Antibody substitutions against a DUF6894 protein

The target is a DUF6894 domain-containing protein from Sphingomonadales: MARYNIELRTESRVSETLQVEKADLTELRIEVARFVGDLLKDHANQIWIDEDWRVDVTDQTGLILYVMQITATNSAATAPLRR

The starting binder is an antibody Fv: VH: QVQLQQSGAELVKPGASVKLSCTPSGFNVSRRDMQWVKQRPEQGLEWIGRIFTYFGYIKYDPKFQGKATITADTSSNTAYLQLSSLTSEDTAVYYCASYDIFVPGSTSLQYWGQGTTVTVSS VL: DIEMTQSPSSLGVSVGEKVTMSCKSSQNLYDSKRKENLLAWYQQKPGQSPKLLIYWASTRESGVPDRFTGTGSGTDFTLTISSVKAEDLAVYYCQQSYSDPYTFGAGTKLELK

The site spans a helical stretch of the target, carrying Phe35, Asp38, Leu39 and Asp42, strands bearing Ile6, Leu8, Leu18 and Trp53, and a loop that includes Arg13 to Glu16. Numbering is sequential along each chain. All structures and effects described here come from computation, not from experiment. Each mutant is built on and compared with the current lead, initially the starting binder.

Q: What does heavy-chain F55T do together with light-chain R34I?

A: The pair is predicted to be severely damaging, and the mutant cannot be placed reliably. The phenylalanine lay against target Ile6, Leu18 and Phe35, while the arginine hydrogen-bonded to the target's Ser15 backbone. Threonine covers less surface and isoleucine's side chain cannot hydrogen-bond, so either could be responsible.

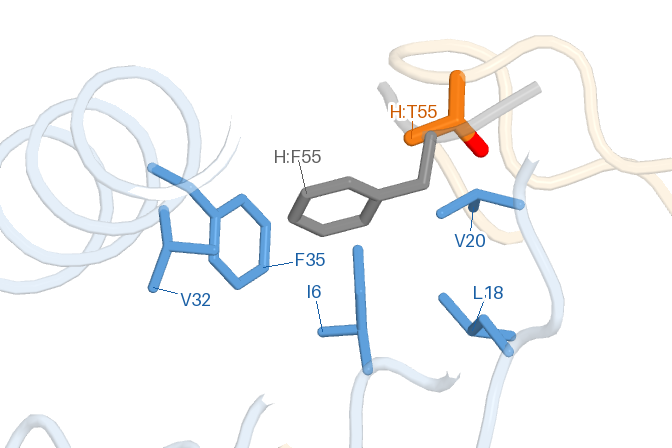
Heavy-chain F55T on the earlier pose near target Ile6, Leu18 and Phe35, with the old side chain gray, the new orange and target residues blue. The close-ups each come from a single predicted structure, whose polar contacts are dashed; the discussion ignores those that don't recur across predictions.

Q: What about heavy-chain Y54W/F55Y?

A: The calculation strongly disfavors it and finds no dependable arrangement. Both original rings touched target Phe35. Tryptophan adds bulk, and the new tyrosine may push a hydroxyl into a nonpolar patch.

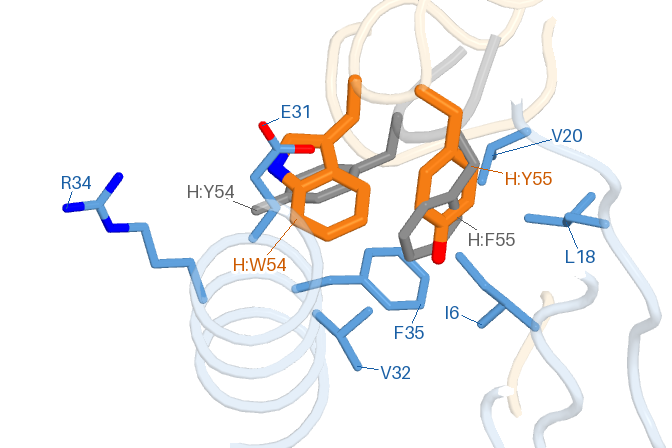
Heavy-chain Y54W/F55Y near target Leu18, Arg34 and Phe35.

Q: How does heavy-chain Y54W/F102L fare?

A: It is predicted to be tolerated, about level with the current lead, and is not kept. Tryptophan loses the hydrogen bond to the target's Phe35 backbone but spreads over Arg34, Phe35 and Asp38. In a shifted pose, leucine retains contact with target Leu8, Leu39 and Trp53. This points toward F55Y as the previous mutant's problem, without proving it.

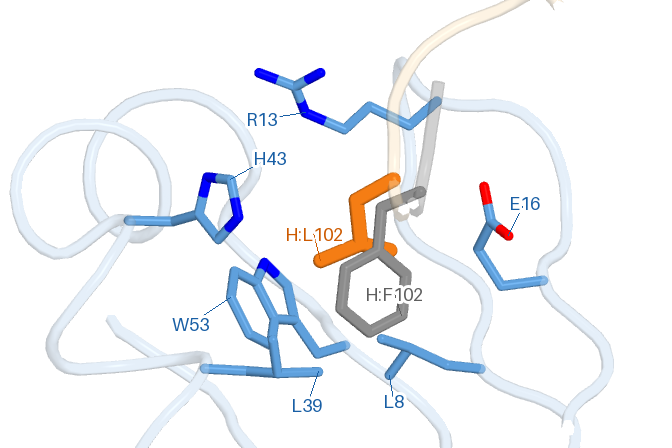
Heavy-chain F102L near target Leu8, Leu39, His43 and Trp53, with the old binder laid onto the new pose.

Q: What follows from heavy-chain S106N with light-chain D100Y?

A: The mutant is favored and becomes the current lead. Neither new side chain holds a steady contact, so the cause is unclear. The gain may be indirect: heavy-chain Gly105 and light-chain Lys33 form backbone hydrogen bonds to target Ser15 and Val14, respectively, although heavy-chain Phe102 leaves target Leu8, Arg9 and Trp53.

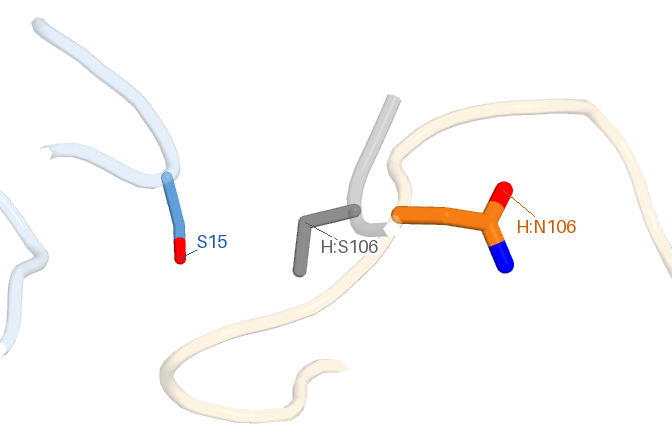
Heavy-chain S106N beside target Ser15.

Q: And heavy-chain Y57D/F102L?

A: This is predicted to be advantageous, and both substitutions carry forward. Tyrosine lay along target Leu18 to Val20, whereas aspartate hydrogen-bonds to the backbone of Gln19 in that strand. Leucine meets target His43, where phenylalanine touched Gln46. A short hydrogen-bond acceptor plausibly suits exposed strand backbone, but neither substitution can take sole credit.

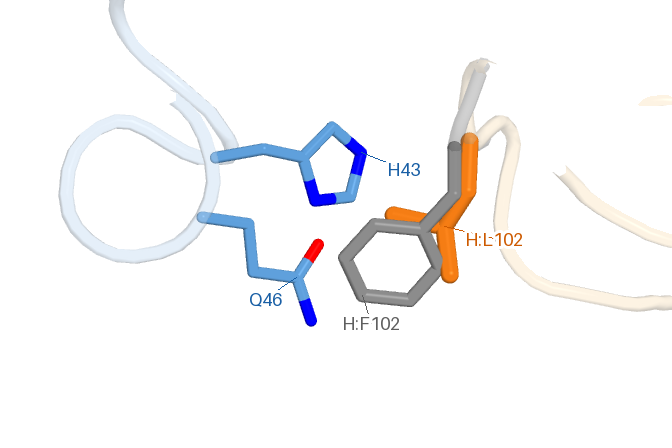
Heavy-chain F102L with target His43 and Gln46.

Q: What happens with heavy-chain F52R/V103T?

A: Severe damage is predicted, with no trustworthy model of the complex. The phenylalanine touched target Leu18 and Phe35, and the valine touched target Leu8, Arg9 and Trp53. These largely hydrophobic surfaces probably repay little of the cost of stripping water from polar groups.

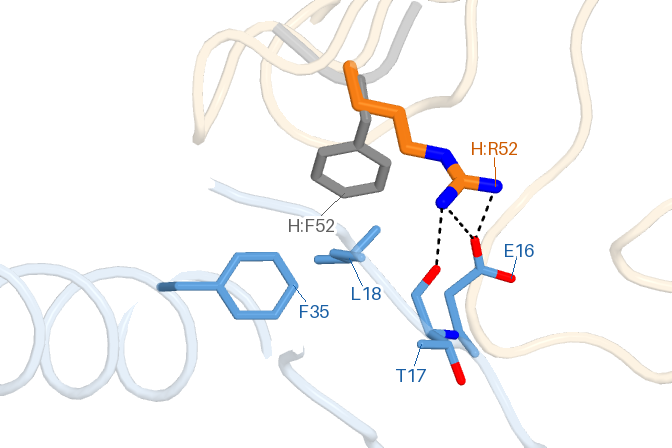
Heavy-chain F52R near target Glu16, Leu18 and Phe35.

Q: How about heavy-chain D57Q with light-chain K33S?

A: It is strongly disfavored, and its placement is uncertain. Serine cannot reproduce lysine's salt bridge to target Glu7, and the longer glutamine may miss aspartate's hydrogen bond to the target's Gln19 backbone.

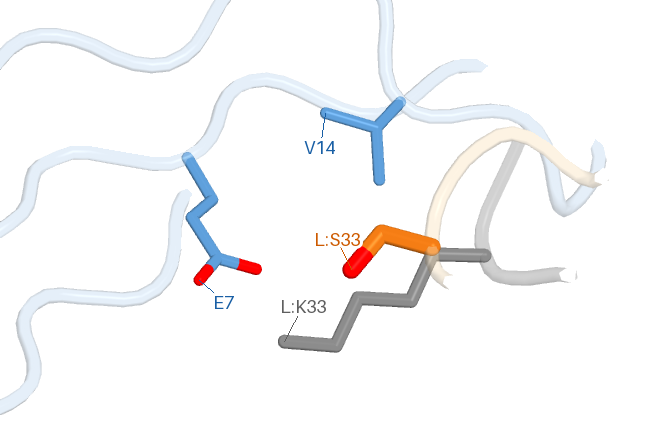
Light-chain K33S with target Glu7 and Val14.

Q: What is the effect of heavy-chain R50D/Y54F?

A: It is predicted to be very damaging. Without the tyrosine hydroxyl, hydrogen bonds to the target backbone at Glu31 and Phe35 disappear. The arginine only grazed target Glu16 and Leu18, but replacing it with an acid may repel that glutamate.

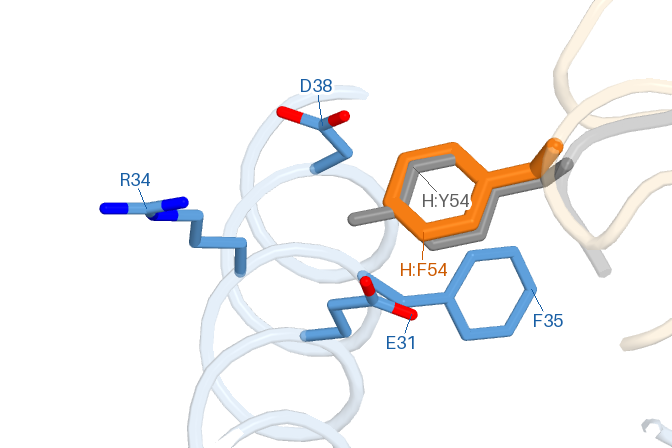
Heavy-chain Y54F near target Glu31, Arg34 and Phe35.

Q: Where does heavy-chain F55D/I101N stand?

A: The calculation heavily disfavors it and settles on no reliable complex. The phenylalanine covered target Ile6, Leu18, Val20 and Phe35, and the isoleucine met target Leu39. Both replacements are likely too polar for those neighbors.

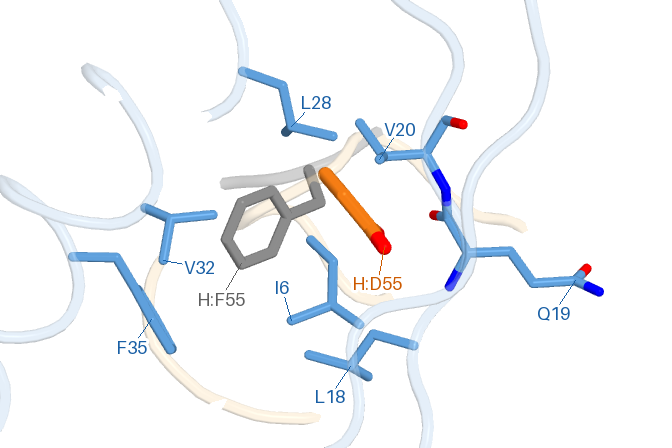
Heavy-chain F55D on the earlier pose, among target Ile6, Leu18, Val20 and Phe35.

Q: What comes of heavy-chain K59L/V103P?

A: The pair is predicted to be highly damaging. Leucine gives up lysine's hydrogen bond to target Gln19. Proline keeps target Arg9 and Trp53 but trades Leu8 for Ser15, and its ring may also restrict the antibody loop unfavorably.

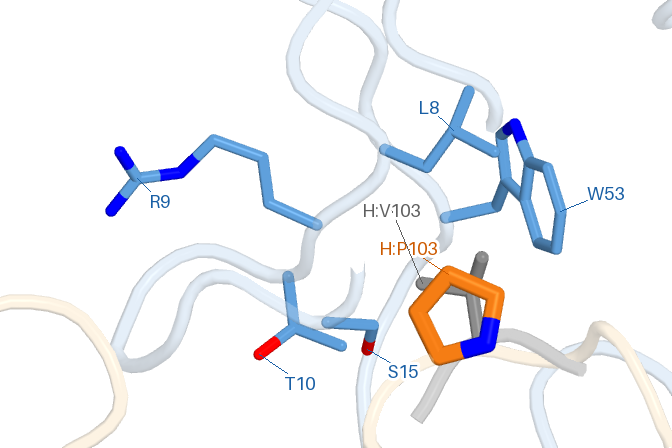
Heavy-chain V103P near target Leu8, Arg9, Ser15 and Trp53.

Q: How does heavy-chain D57E/Y99F compare?

A: It is strongly disfavored. Glutamate still touches target Gln19 but loses the hydrogen bond to its backbone, and phenylalanine lacks the hydroxyl that bonded to target Glu16. Even conservative substitutions seem costly where a bond depends on exact reach or a single atom.

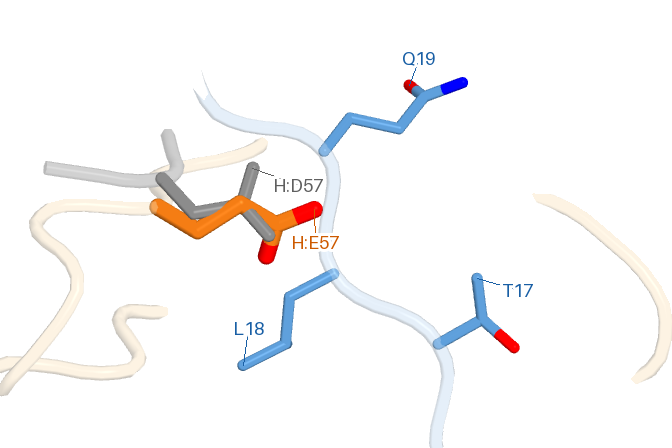
Heavy-chain D57E beside target Leu18 and Gln19.

Q: What does heavy-chain Y54G/T107W do?

A: It is predicted to be damaging. Where threonine touched target Glu16, tryptophan reaches target Arg13 and bonds to the Ser15 backbone. Glycine, however, abandons the tyrosine's hold on target Glu31 and Phe35, a loss that may outweigh the new contacts.

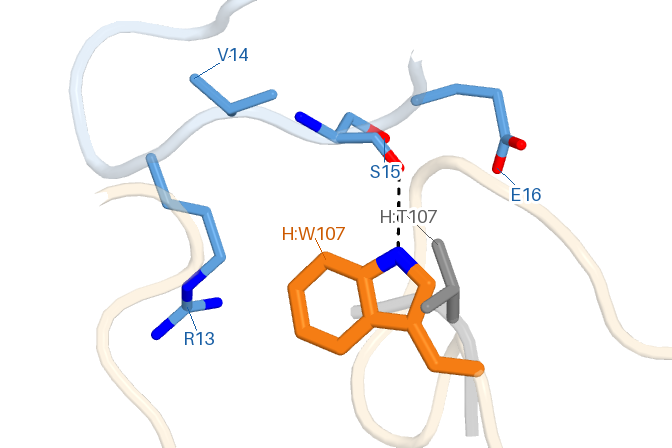
Heavy-chain T107W along target Arg13 to Glu16.

Q: And heavy-chain I101V with light-chain K33D?

A: The calculation disfavors this by a wide margin. Valine touches target Glu16 in place of isoleucine's partners, Leu39 and His43. Aspartate loses lysine's links to target Glu7 and Val14, and probably repels the former.

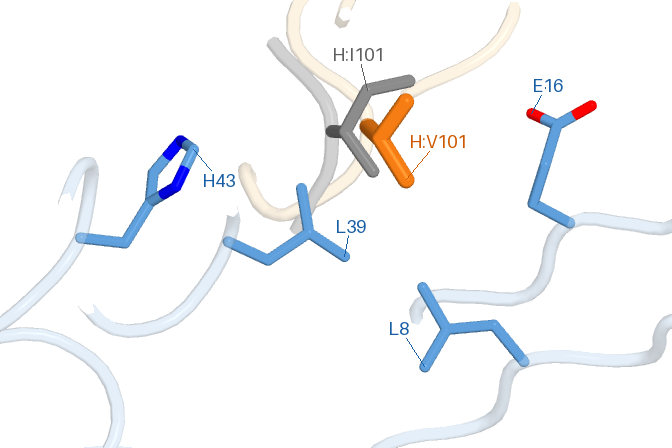
Heavy-chain I101V near target Glu16, Leu39 and His43.

Q: What results from heavy-chain F52W/G105E?

A: The mutant is strongly disfavored, with no credible placement. Tryptophan may be too large for phenylalanine's seat on target Leu18 and Phe35. The glycine's backbone bond to target Ser15 may need a loop shape that glutamate disturbs.

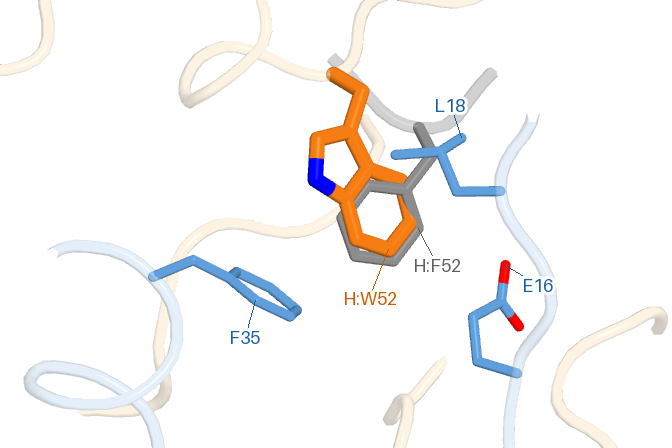
Heavy-chain F52W near target Glu16, Leu18 and Phe35.

Q: How does heavy-chain D33F fare with light-chain Y100K?

A: The pair is predicted to be advantageous and gives the new current lead. The aspartate sat near the like charge of target Glu16, whereas phenylalanine rests against both Glu16 and Leu18. Lysine replaces a tyrosine with no steady contact and forms a salt bridge to the same glutamate, as does heavy-chain Arg50 in the shifted pose. Better charge matching is a likely reason, and both substitutions could contribute.

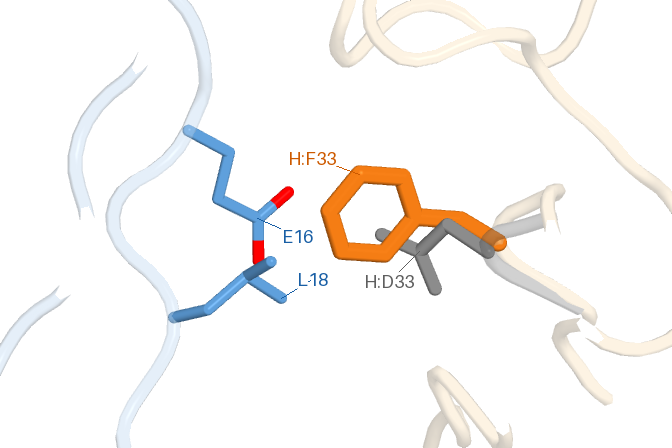
Heavy-chain D33F with target Glu16 and Leu18.

Q: What about heavy-chain F33N with light-chain Y102E?

A: This mutant is disfavored. Asparagine hydrogen-bonds to target Glu16 but lacks the ring's contact with Leu18. The light-chain glutamate forfeits tyrosine's hydrogen bond to target Glu16 and may bring back repulsion.

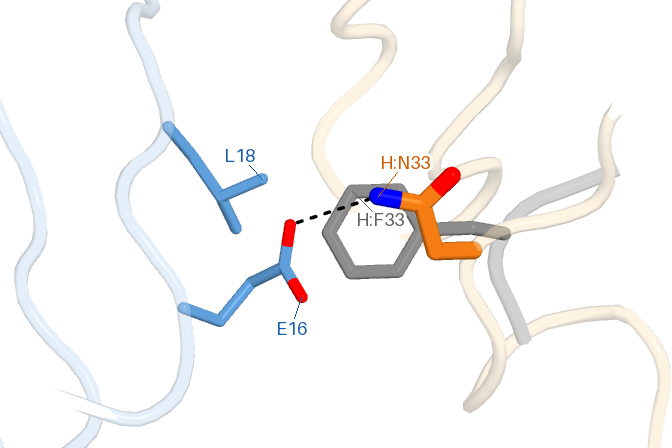
Heavy-chain F33N with target Glu16 and Leu18.

Q: What does heavy-chain V103G do with light-chain K100Y?

A: It is predicted to be damaging. Tyrosine offers target Glu16 a hydrogen bond in place of lysine's salt bridge. The valine had no steady contact in the current lead, and glycine only brushes target Arg13, but it may loosen the loop, since heavy-chain Ile101 leaves target Leu8 and Leu39.

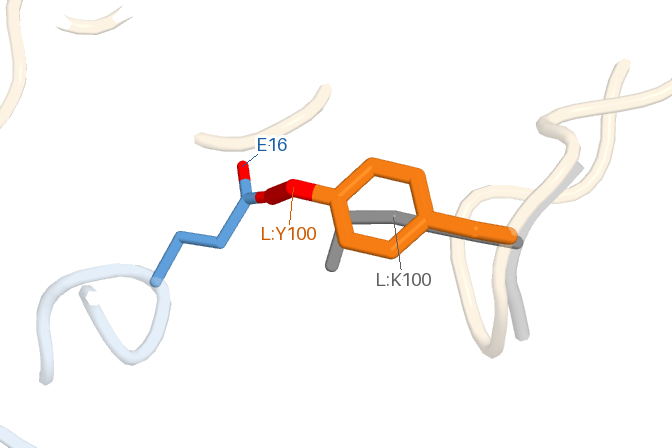
Light-chain K100Y beside target Glu16.

The best design carries heavy-chain D33F/Y57D/F102L/S106N and light-chain D100K. The calculation strongly favors it over the start and models its interface with confidence.

Its sequence is: VH: QVQLQQSGAELVKPGASVKLSCTPSGFNVSRRFMQWVKQRPEQGLEWIGRIFTYFGDIKYDPKFQGKATITADTSSNTAYLQLSSLTSEDTAVYYCASYDILVPGNTSLQYWGQGTTVTVSS VL: DIEMTQSPSSLGVSVGEKVTMSCKSSQNLYDSKRKENLLAWYQQKPGQSPKLLIYWASTRESGVPDRFTGTGSGTDFTLTISSVKAEDLAVYYCQQSYSKPYTFGAGTKLELK

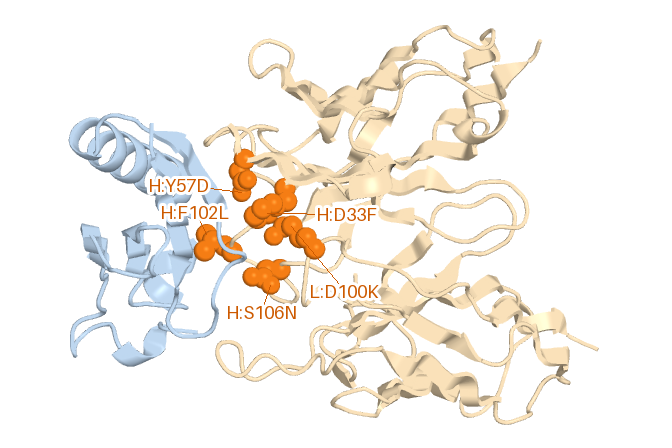
The final complex, with the target pale blue, the binder pale orange and side chains that differ from the start as orange spheres.

Against this target, the predictions favor a hydrophobic center with well-placed polar groups around it, though paired substitutions leave individual roles inferred. Heavy-chain Phe52 and Phe55 cover target Leu18 and Phe35, while heavy-chain Ile101 and Leu102 supply nonpolar contact with target Leu8, Leu39 and Trp53. Target Glu16 appears best served by positive charges from heavy-chain Arg50 and light-chain Lys100, hydroxyls from heavy-chain Tyr99 and light-chain Tyr102, and an uncharged ring at heavy-chain position 33.

Around that center, the favored design keeps heavy-chain Tyr54 for its hydroxyl, and heavy-chain Asp57 and Lys59 for hydrogen bonds to target Gln19. Light-chain Lys33 pairs with target Glu7, and heavy-chain Arg31, never varied, with target Asp38 and Asp42. The predictions argue against polar or bulkier replacements for the central phenylalanines, acids near target Glu7 or Glu16, and small changes that sacrifice a hydrogen bond to the target's backbone.